# Mutating a minibinder against a DUF4124 protein

The starting design is a helical, 94-residue minibinder set against a DUF4124 domain-containing protein from Oceanospirillales.

Starting design: QDVEEDVEKIINPLRRMLRRRKPIDDHDVKVLALRAINIIVDEDDEEGMDYVLNIFINFLSKIAKKFPDQAGEVANAYKLIRDIIDEVFEDDDD

Target: MKTATIILAMLLTPSAWAGSYYACTGPDGKKSFQDKPCPDSHTEQTKEFQELPPTSAGTYDPQALADKLGADNQRRQLDRDITRSERRIREYSEQMNGELSALRQKKSYANNNLAGAQWQTSISEEMSAVTAKYQTMIDAEKDRLAHLREQRAGLSEQ

Folding the sequences together gives this model.
């Protein structure tokens, strides 16, 4: 009777957050996390979650929390946009270089006659157009990247 | 790639919880946070991980705004996600 009472009192100790969670490592080394004990095939590590203090609402102003989560979201969105912009610049440069390399090879096949010379001039004009096209795209993306980096630098966290 | 499908399986219960007039069960919030963490940890590429994390952070913000008296539960969910992600990806964090 009294032993069962002690166990019941421990079960009435509240908070879903005060308990532990389980870090499970599979045979392949892959990790997972759950609120129940791990499957038998997994290595189990019991982890303690340190719950934030259950102090008054003054500790967690709902608007301040919402603002913090919003700021974290904005920061992560800017970091992704910066990464994409940097990738586009590299891709445009690679595409430009590939197109110019192909045109240089075509130019090298020209016959040693007047028709060959006119063909080389036509290819040189095409190479200039390719360069101007890609440089315009790269410059526009560099301007966008600079703007994104200014926005990111204006945030308090990295 | 089934990341969007996996995220929807977690987001749909959260959408239903937000429609309720009653407070969200603390245990349900913890379980959903752990499920989100498993999708994040299972993701091989940084863009996919950021995608999942941003969706859940945005959802936690919505819960805190709609149910201000549950801000503590939202803060605990956020802390759990950060604690596990920081531990699993021990890179340059202070």
């Amino acid at each position: 009777m009294k032993t069962a009472t002690i166990i019941l009192a421990m079960l009435l100790t509240p908070s879903a957050w005060a308990g532990s969670y389980y870090a499970c490592t599979g045979p392949d080394g892959k990790k997972s996390f759950q609120d129940k004990p791990c499957p038998d095939s997994h290595t189990e590590q019991t982890k303690e979650f340190q719950e934030l203090p259950p102090t008054s609402a003054g500790t967690y102003d709902p608007q301040a929390l919402a603002d913090k989560l919003g700021a974290d979201n904005q920061r992560r969105q800017l970091d992704r946009d910066i990464t994409r912009s940097e990738r586009r610049i590299r891709e445009y440069s690679e595409q430009m270089n590939g197109e110019l390399s192909a045109l240089r090879q075509k130019k090298s096949y020209a016959n040693n006659n007047l028709a060959g010379a006119q063909w080389q001039t036509s290819i040189s004009e095409e190479m200039s157009a390719v360069t101007a096209k890609y440089q315009t795209m790269i410059d526009a993306e560099k301007d966008r990247l600079a703007h994104l980096r200014e926005q990111r630098a204006g945030l308090s966290e990295q | 790639q089934d990341v969007e499908e996996d995220v929807e399986k977690i987001i749909n219960p959260l959408r239903r919880m937000l429609r309720r007039r009653k407070p969200i069960d603390d245990h349900d919030v913890k379980v959903l946070a752990l499920r989100a963490i498993n999708i994040i940890v299972d993701e091989d590429d940084e863009e996919g991980m950021d995608y999942v994390l941003n969706i859940f952070i945005n959802f936690l913000s919505k819960i805190a705004k709609k149910f201000p008296d549950q801000a503590g539960e939202v803060a605990n969910a956020y802390k759990l996600i950060r604690d596990i992600i920081d531990e699993v990806f021990e890179d340059d964090d202070d």

Binder helix 2 lies against the strand carrying target Phe33, helix 3 follows the target helix around Asn73, and helix 4 spans both surfaces. All structures and binding changes here come from computation, not measurement. Each variant is compared with the parent sequence, the best design so far, and only improvements are carried forward.

## 1. Glu47Lys + Ser61Thr

Glu47 grazes target Arg84, and Ser61 grazes target Ala66 and Leu69. If built, would this variant outbind the starting design?

Prediction: Most likely, yes, and it becomes the parent sequence. Thr61 rests against target Ala66, while Lys47 has no lasting partner. Threonine's extra methyl may improve the fit, though neither mutation is tested alone.

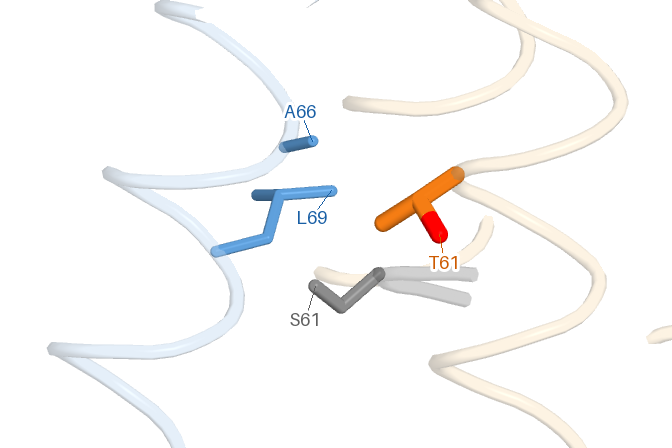
Ser61Thr beside target Ala66 and Leu69, with the old side chain gray, the new one orange and target residues blue. These views use one predicted model apiece and draw its polar contacts as dashes; the text counts only contacts that most of the models share.

## 2. Asp42Asn

Asp42 forms a salt bridge with target Lys30. Does Asp42Asn sacrifice predicted binding strength?

Prediction: No, strength is preserved. Asn42 only brushes target Lys30 and Lys31, so the bridge seems dispensable.

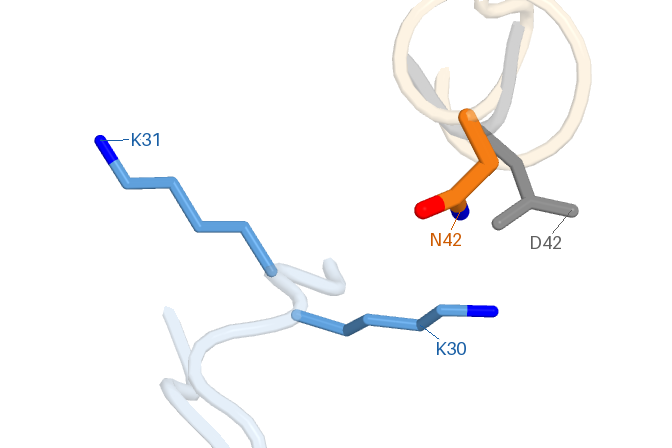
Asp42Asn beside target Lys30 and Lys31.

## 3. Arg82Thr + Ile84Phe

Arg82 pairs with target Asp72 but lies against target Arg76, a like charge. Ile84 touches target Tyr21 and Phe33. Are these mutations likely to reinforce the interaction?

Prediction: No, it is likely left as is. Thr82 still meets target Arg76, and Phe84 meets target Tyr21 and Phe49. Removing an attraction and a repulsion together may even out.

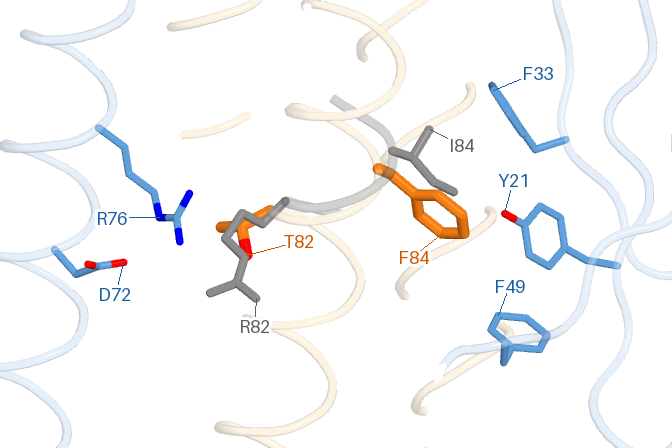
Arg82Thr + Ile84Phe with target Tyr21, Phe33, Phe49, Asp72 and Arg76.

## 4. Ala71Tyr

Ala71 sits against target Tyr60. Is Ala71Tyr a gain, a loss or neutral for modelled binding?

Prediction: A loss. Tyr71 adds contact with target Leu65, but binder Tyr78 loses its packing against target Asp72 and its hydrogen bond to target Asn73. The bulky ring may unseat helix 4.

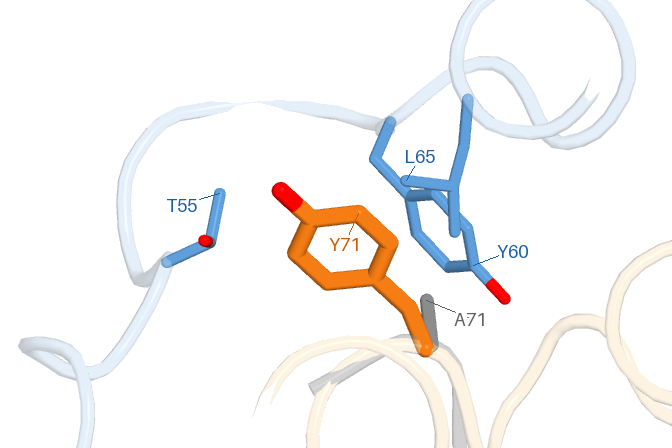
Ala71Tyr among target Thr55, Tyr60 and Leu65.

## 5. Glu46Lys + Asn54Met + Lys65Ser

Glu46 forms salt bridges with target Arg84, Arg87 and Arg88. Asn54 hydrogen-bonds to target Asn73 and Gln77, and Lys65 to target Gln63. Would this variant be expected to outbind the parent sequence?

Prediction: Probably not; it would fall far short. None of the new residues holds a contact, and binder Asp50 loses its bridges to target Arg80 and Arg84. Lysine facing arginines suggests repulsion, though all three mutations may contribute.

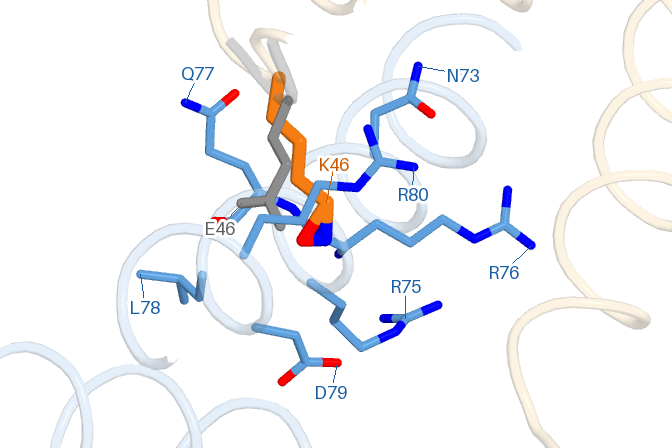
Glu46Lys, with the old binder laid onto the new pose, near target Asn73, Arg76, Gln77 and Arg80.

## 6. Lys30Met

Binder Lys30 lies against target Trp17. Does Lys30Met cost predicted binding strength?

Prediction: Yes, strength is sacrificed. Met30 turns to target Asp35 and Phe49, and binder Val29, Asn76 and Ala77 also leave target Trp17. This position may need lysine's charged tip.

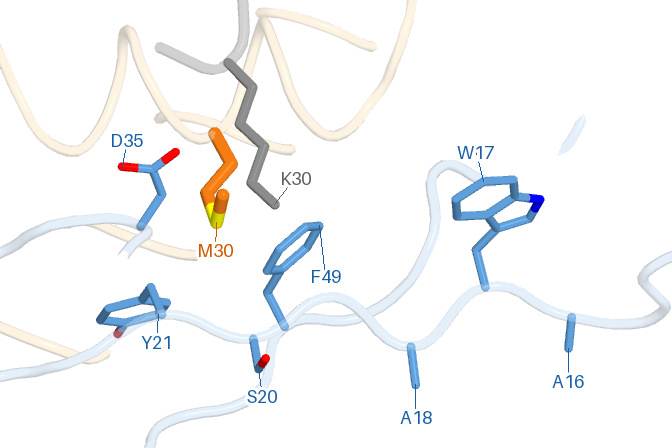
Lys30Met with target Trp17, Asp35 and Phe49.

## 7. Val88Ile + Asp91Glu

Val88 touches target Phe33, and Asp91 pairs with target Lys31. Is this variant likely to strengthen the interaction?

Prediction: No, it is likely unchanged. Both contacts persist, presumably because each side chain grows without changing character.

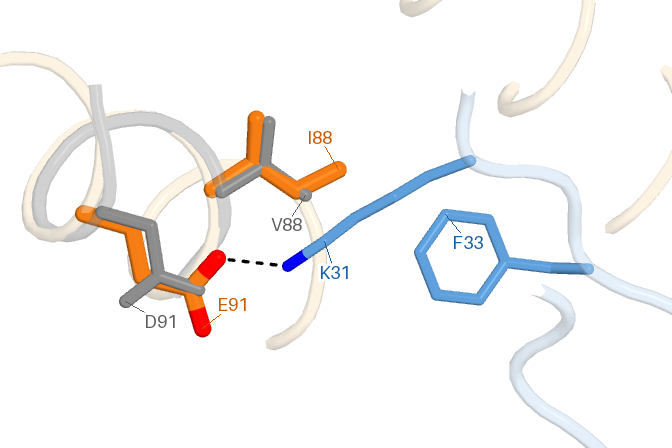
Val88Ile + Asp91Glu beside target Lys31 and Phe33.

## 8. Glu46Pro + Asn54Thr + Tyr78Pro

Glu46 pairs with the target's arginines, and Asn54 bonds to target Asn73 and Gln77. Tyr78 lies on target Leu69 and hydrogen-bonds to target Asp72 and Asn73. Is the expected effect on binding a gain, a loss or neutral?

Prediction: A large loss. The binder shifts, and the new residues make glancing contact at most. Proline lacks the backbone NH that a helix uses, so distortion may compound the lost bonds.

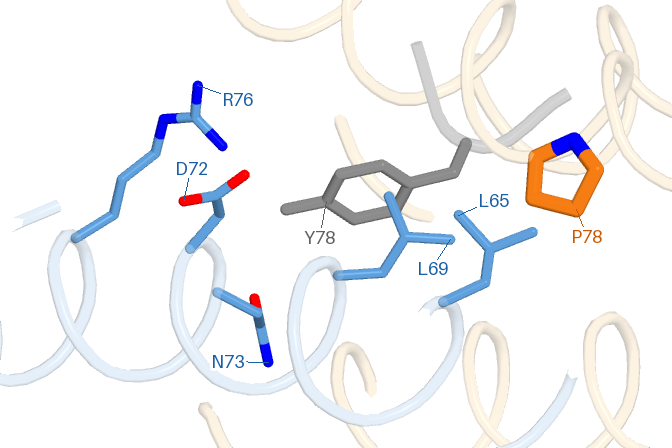
Tyr78Pro with target Leu69, Asp72 and Asn73.

## 9. Ile84Val

Ile84 rests on target Tyr21 and Phe33. If built, would Ile84Val beat the parent sequence at binding?

Prediction: Probably not; they would be even. Valine reaches both rings, suggesting that a smaller hydrophobic side chain suffices.

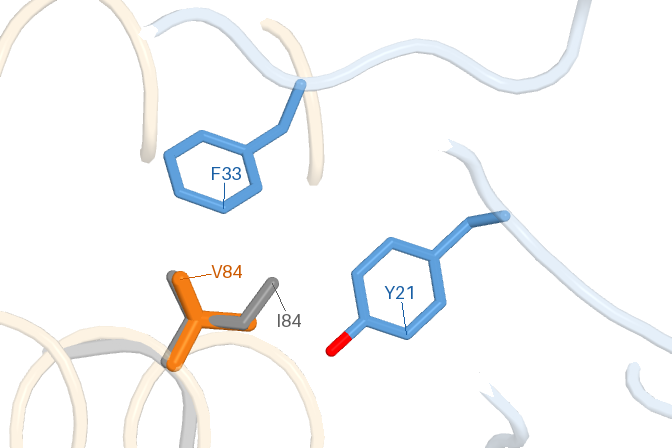
Ile84Val beside target Tyr21 and Phe33.

## 10. His27Asp + Leu53Tyr + Lys65Leu

His27 skims target Ala16 and Asp35, and Leu53 skims target Asn73 and Arg80. Lys65 touches target Pro62 and bonds to target Gln63. Do these mutations sacrifice computed binding strength?

Prediction: No, strength is preserved. Asp27 has no stable partner, Tyr53 meets target Arg80, and Leu65 lies against target Pro62 and Gln63. New packing may offset the lost hydrogen bond.

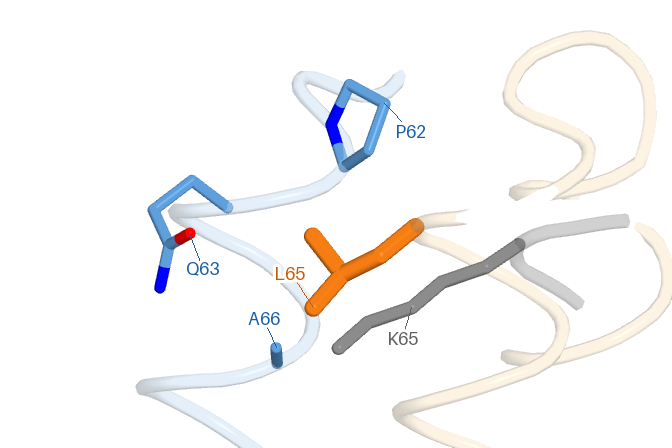
Lys65Leu near target Pro62, Gln63 and Ala66.

## 11. Asn54Glu + Asp69Asn

Asn54 hydrogen-bonds to target Asn73 and Gln77, while Asp69, in a binder loop, has no regular contact. Are these mutations likely to reinforce binding?

Prediction: No, it likely stays the same. Glu54 only grazes those partners, and Asn69 remains free. The hydrogen bonds of Asn54 appear nonessential.

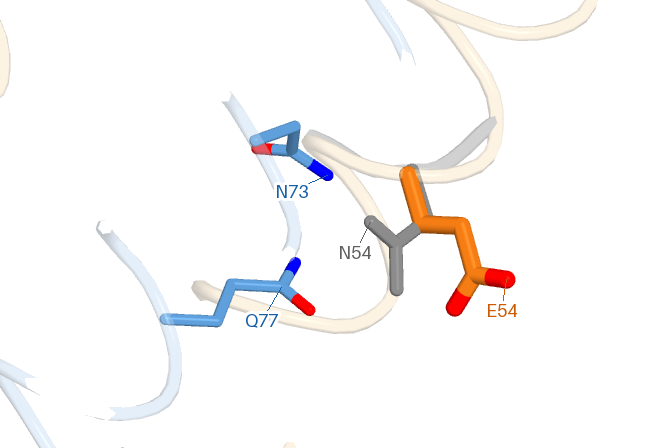
Asn54Glu beside target Asn73 and Gln77.

## 12. Asp42Glu + Arg82Met + Asp86Asn

All three old residues form salt bridges: Asp42 with target Lys30, Arg82 with target Asp72, and Asp86 with target Arg76 and Arg80. Is this a predicted gain, loss or neutral change?

Prediction: A loss. Glu42 keeps its bridge, but Met82 and Asn86 lose theirs. Since variant 3 tolerates replacing Arg82, neutralizing Asp86 is the likelier cause, though it is not isolated.

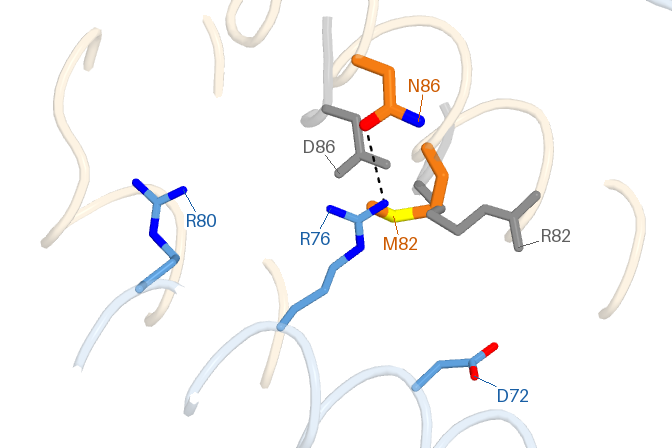
Arg82Met + Asp86Asn with target Asp72, Arg76 and Arg80.

## 13. Asp93Leu

Asp93, at the end of helix 4, pairs with target Arg87. Would Asp93Leu be expected to outbind the parent sequence?

Prediction: Most likely, yes, and it is carried forward. Leu93 settles against target Thr83. Nonpolar packing may be worth more here than a salt bridge near a flexible chain end.

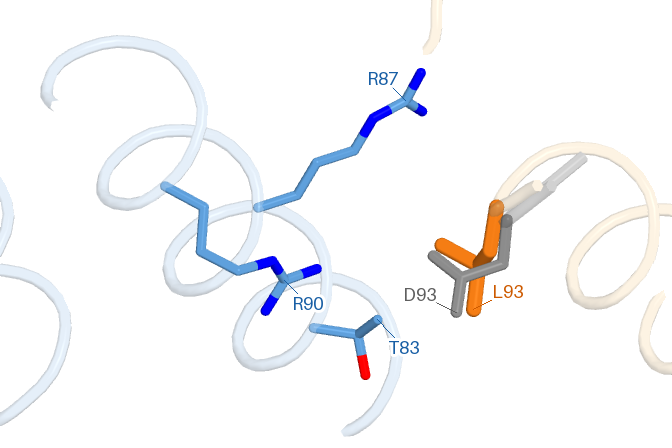
Asp93Leu near target Thr83, Arg87 and Arg90.

## 14. Leu34Ile + Asp86Lys

Leu34 lies along target Phe33, Gln34 and Asp35, and Asp86 pairs with target Arg76. Does this variant give up predicted strength?

Prediction: Yes, a great deal. The binder repositions, with Ile34 also reaching target Tyr21 and Phe49 and Lys86 left without a partner. Repulsion from target Arg76 would fit variant 12, but Ile34 may share the blame.

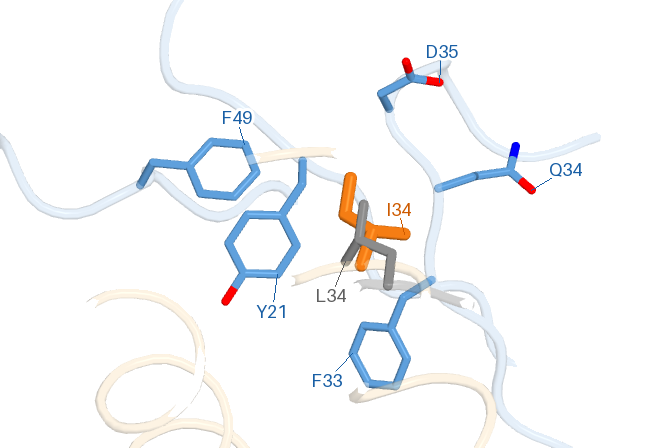
Leu34Ile among target Tyr21, Phe33, Gln34, Asp35 and Phe49.

## 15. Lys30Ile

Binder Lys30 touches target Trp17 and hydrogen-bonds to the backbone of target Ala16. Is Lys30Ile likely to reinforce the interaction?

Prediction: No, it is likely undermined. Ile30 meets target Phe49 instead. Like methionine, its side chain cannot donate a hydrogen bond, which may explain both results.

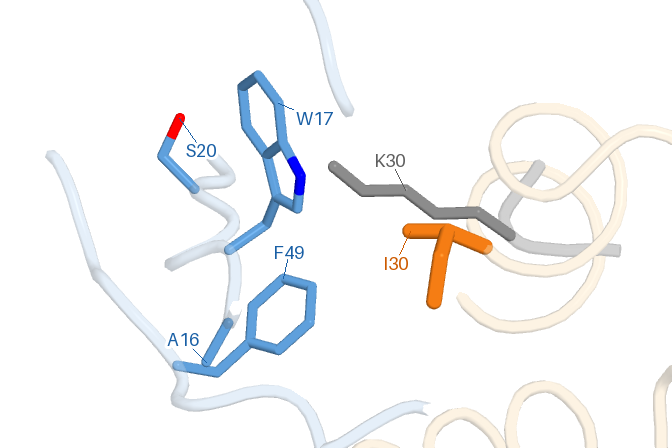
Lys30Ile with target Ala16, Trp17, Ser20 and Phe49.

## 16. Asp26Gln + Asp50Glu + Lys79Ile

Asp26 brushes target Ala16 and Trp17, and Asp50 pairs with target Arg80 and Arg84. Lys79 touches target Phe49 and Leu52 and bonds to the backbone of target Gln50. Is modelled binding gained, lost or unchanged?

Prediction: Gained, and all three mutations join the parent sequence. Gln26 hydrogen-bonds to target Glu51, Glu50 keeps both bridges and adds hydrogen bonds to target Gln77, and Ile79 rests on target Leu52. Glutamate's longer reach may help, but the credit cannot be divided.

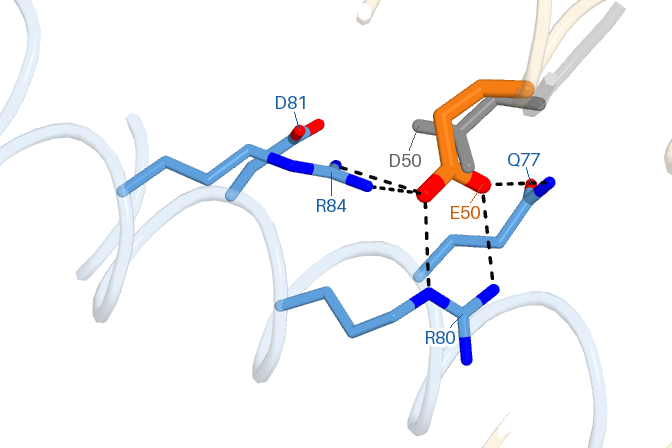
Asp50Glu among target Gln77, Arg80, Asp81 and Arg84.

## 17. Lys30Ile + Lys65Leu

Binder Lys30 now bonds to the backbone of target Ser20, and Lys65 pairs with target Asp67. Do these mutations sacrifice expected binding strength?

Prediction: Yes, strength drops. Ile30 merely skims target Phe49, while Leu65 touches target Pro62, Gln63 and Ala66. Lys30Ile hurts alone in variant 15, making it the main suspect, though the lost salt bridge may also matter.

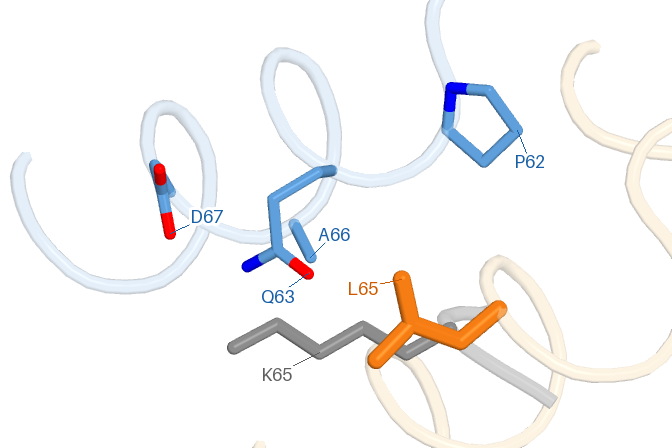
Lys65Leu near target Pro62, Gln63, Ala66 and Asp67.

## What this target wants

The best design is variant 16, predicted to bind far better than the start. It carries Asp26Gln + Glu47Lys + Asp50Glu + Ser61Thr + Lys79Ile + Asp93Leu.

Final sequence: QDVEEDVEKIINPLRRMLRRRKPIDQHDVKVLALRAINIIVDEDDEKGMEYVLNIFINFLTKIAKKFPDQAGEVANAYILIRDIIDEVFEDDLD

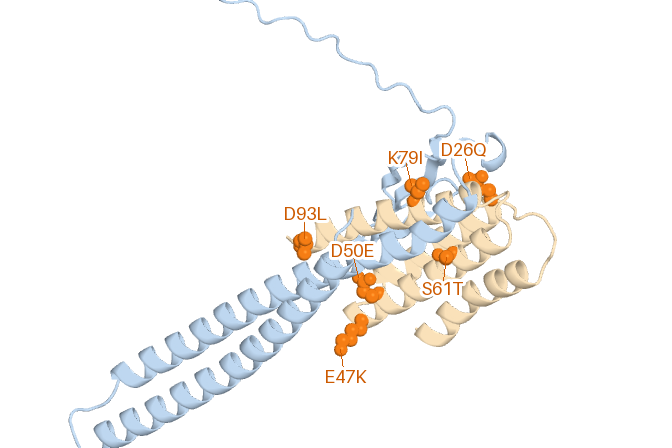
The final complex, with the target pale blue, the binder pale orange and side chains that differ from the start as orange spheres.

The predictions favor hydrophobic side chains at binder positions 34, 37, 41, 80, 84 and 88, covering target Tyr21, Phe33 and Phe49. Along the target's arginine-rich helix, they favor acids at binder positions 46, 50 and 86, a tyrosine that both packs and hydrogen-bonds at 78, and leucine at 93. Binder position 30 does best with lysine, and 71 with a small side chain, while 42, 54 and 84 allow some variation.

They argue against nonpolar replacements at 30 and a bulky ring at 71. On the evidence of combined mutations only, they also disfavor prolines in the contacting helices and removing or reversing the negative charge at 46 or 86.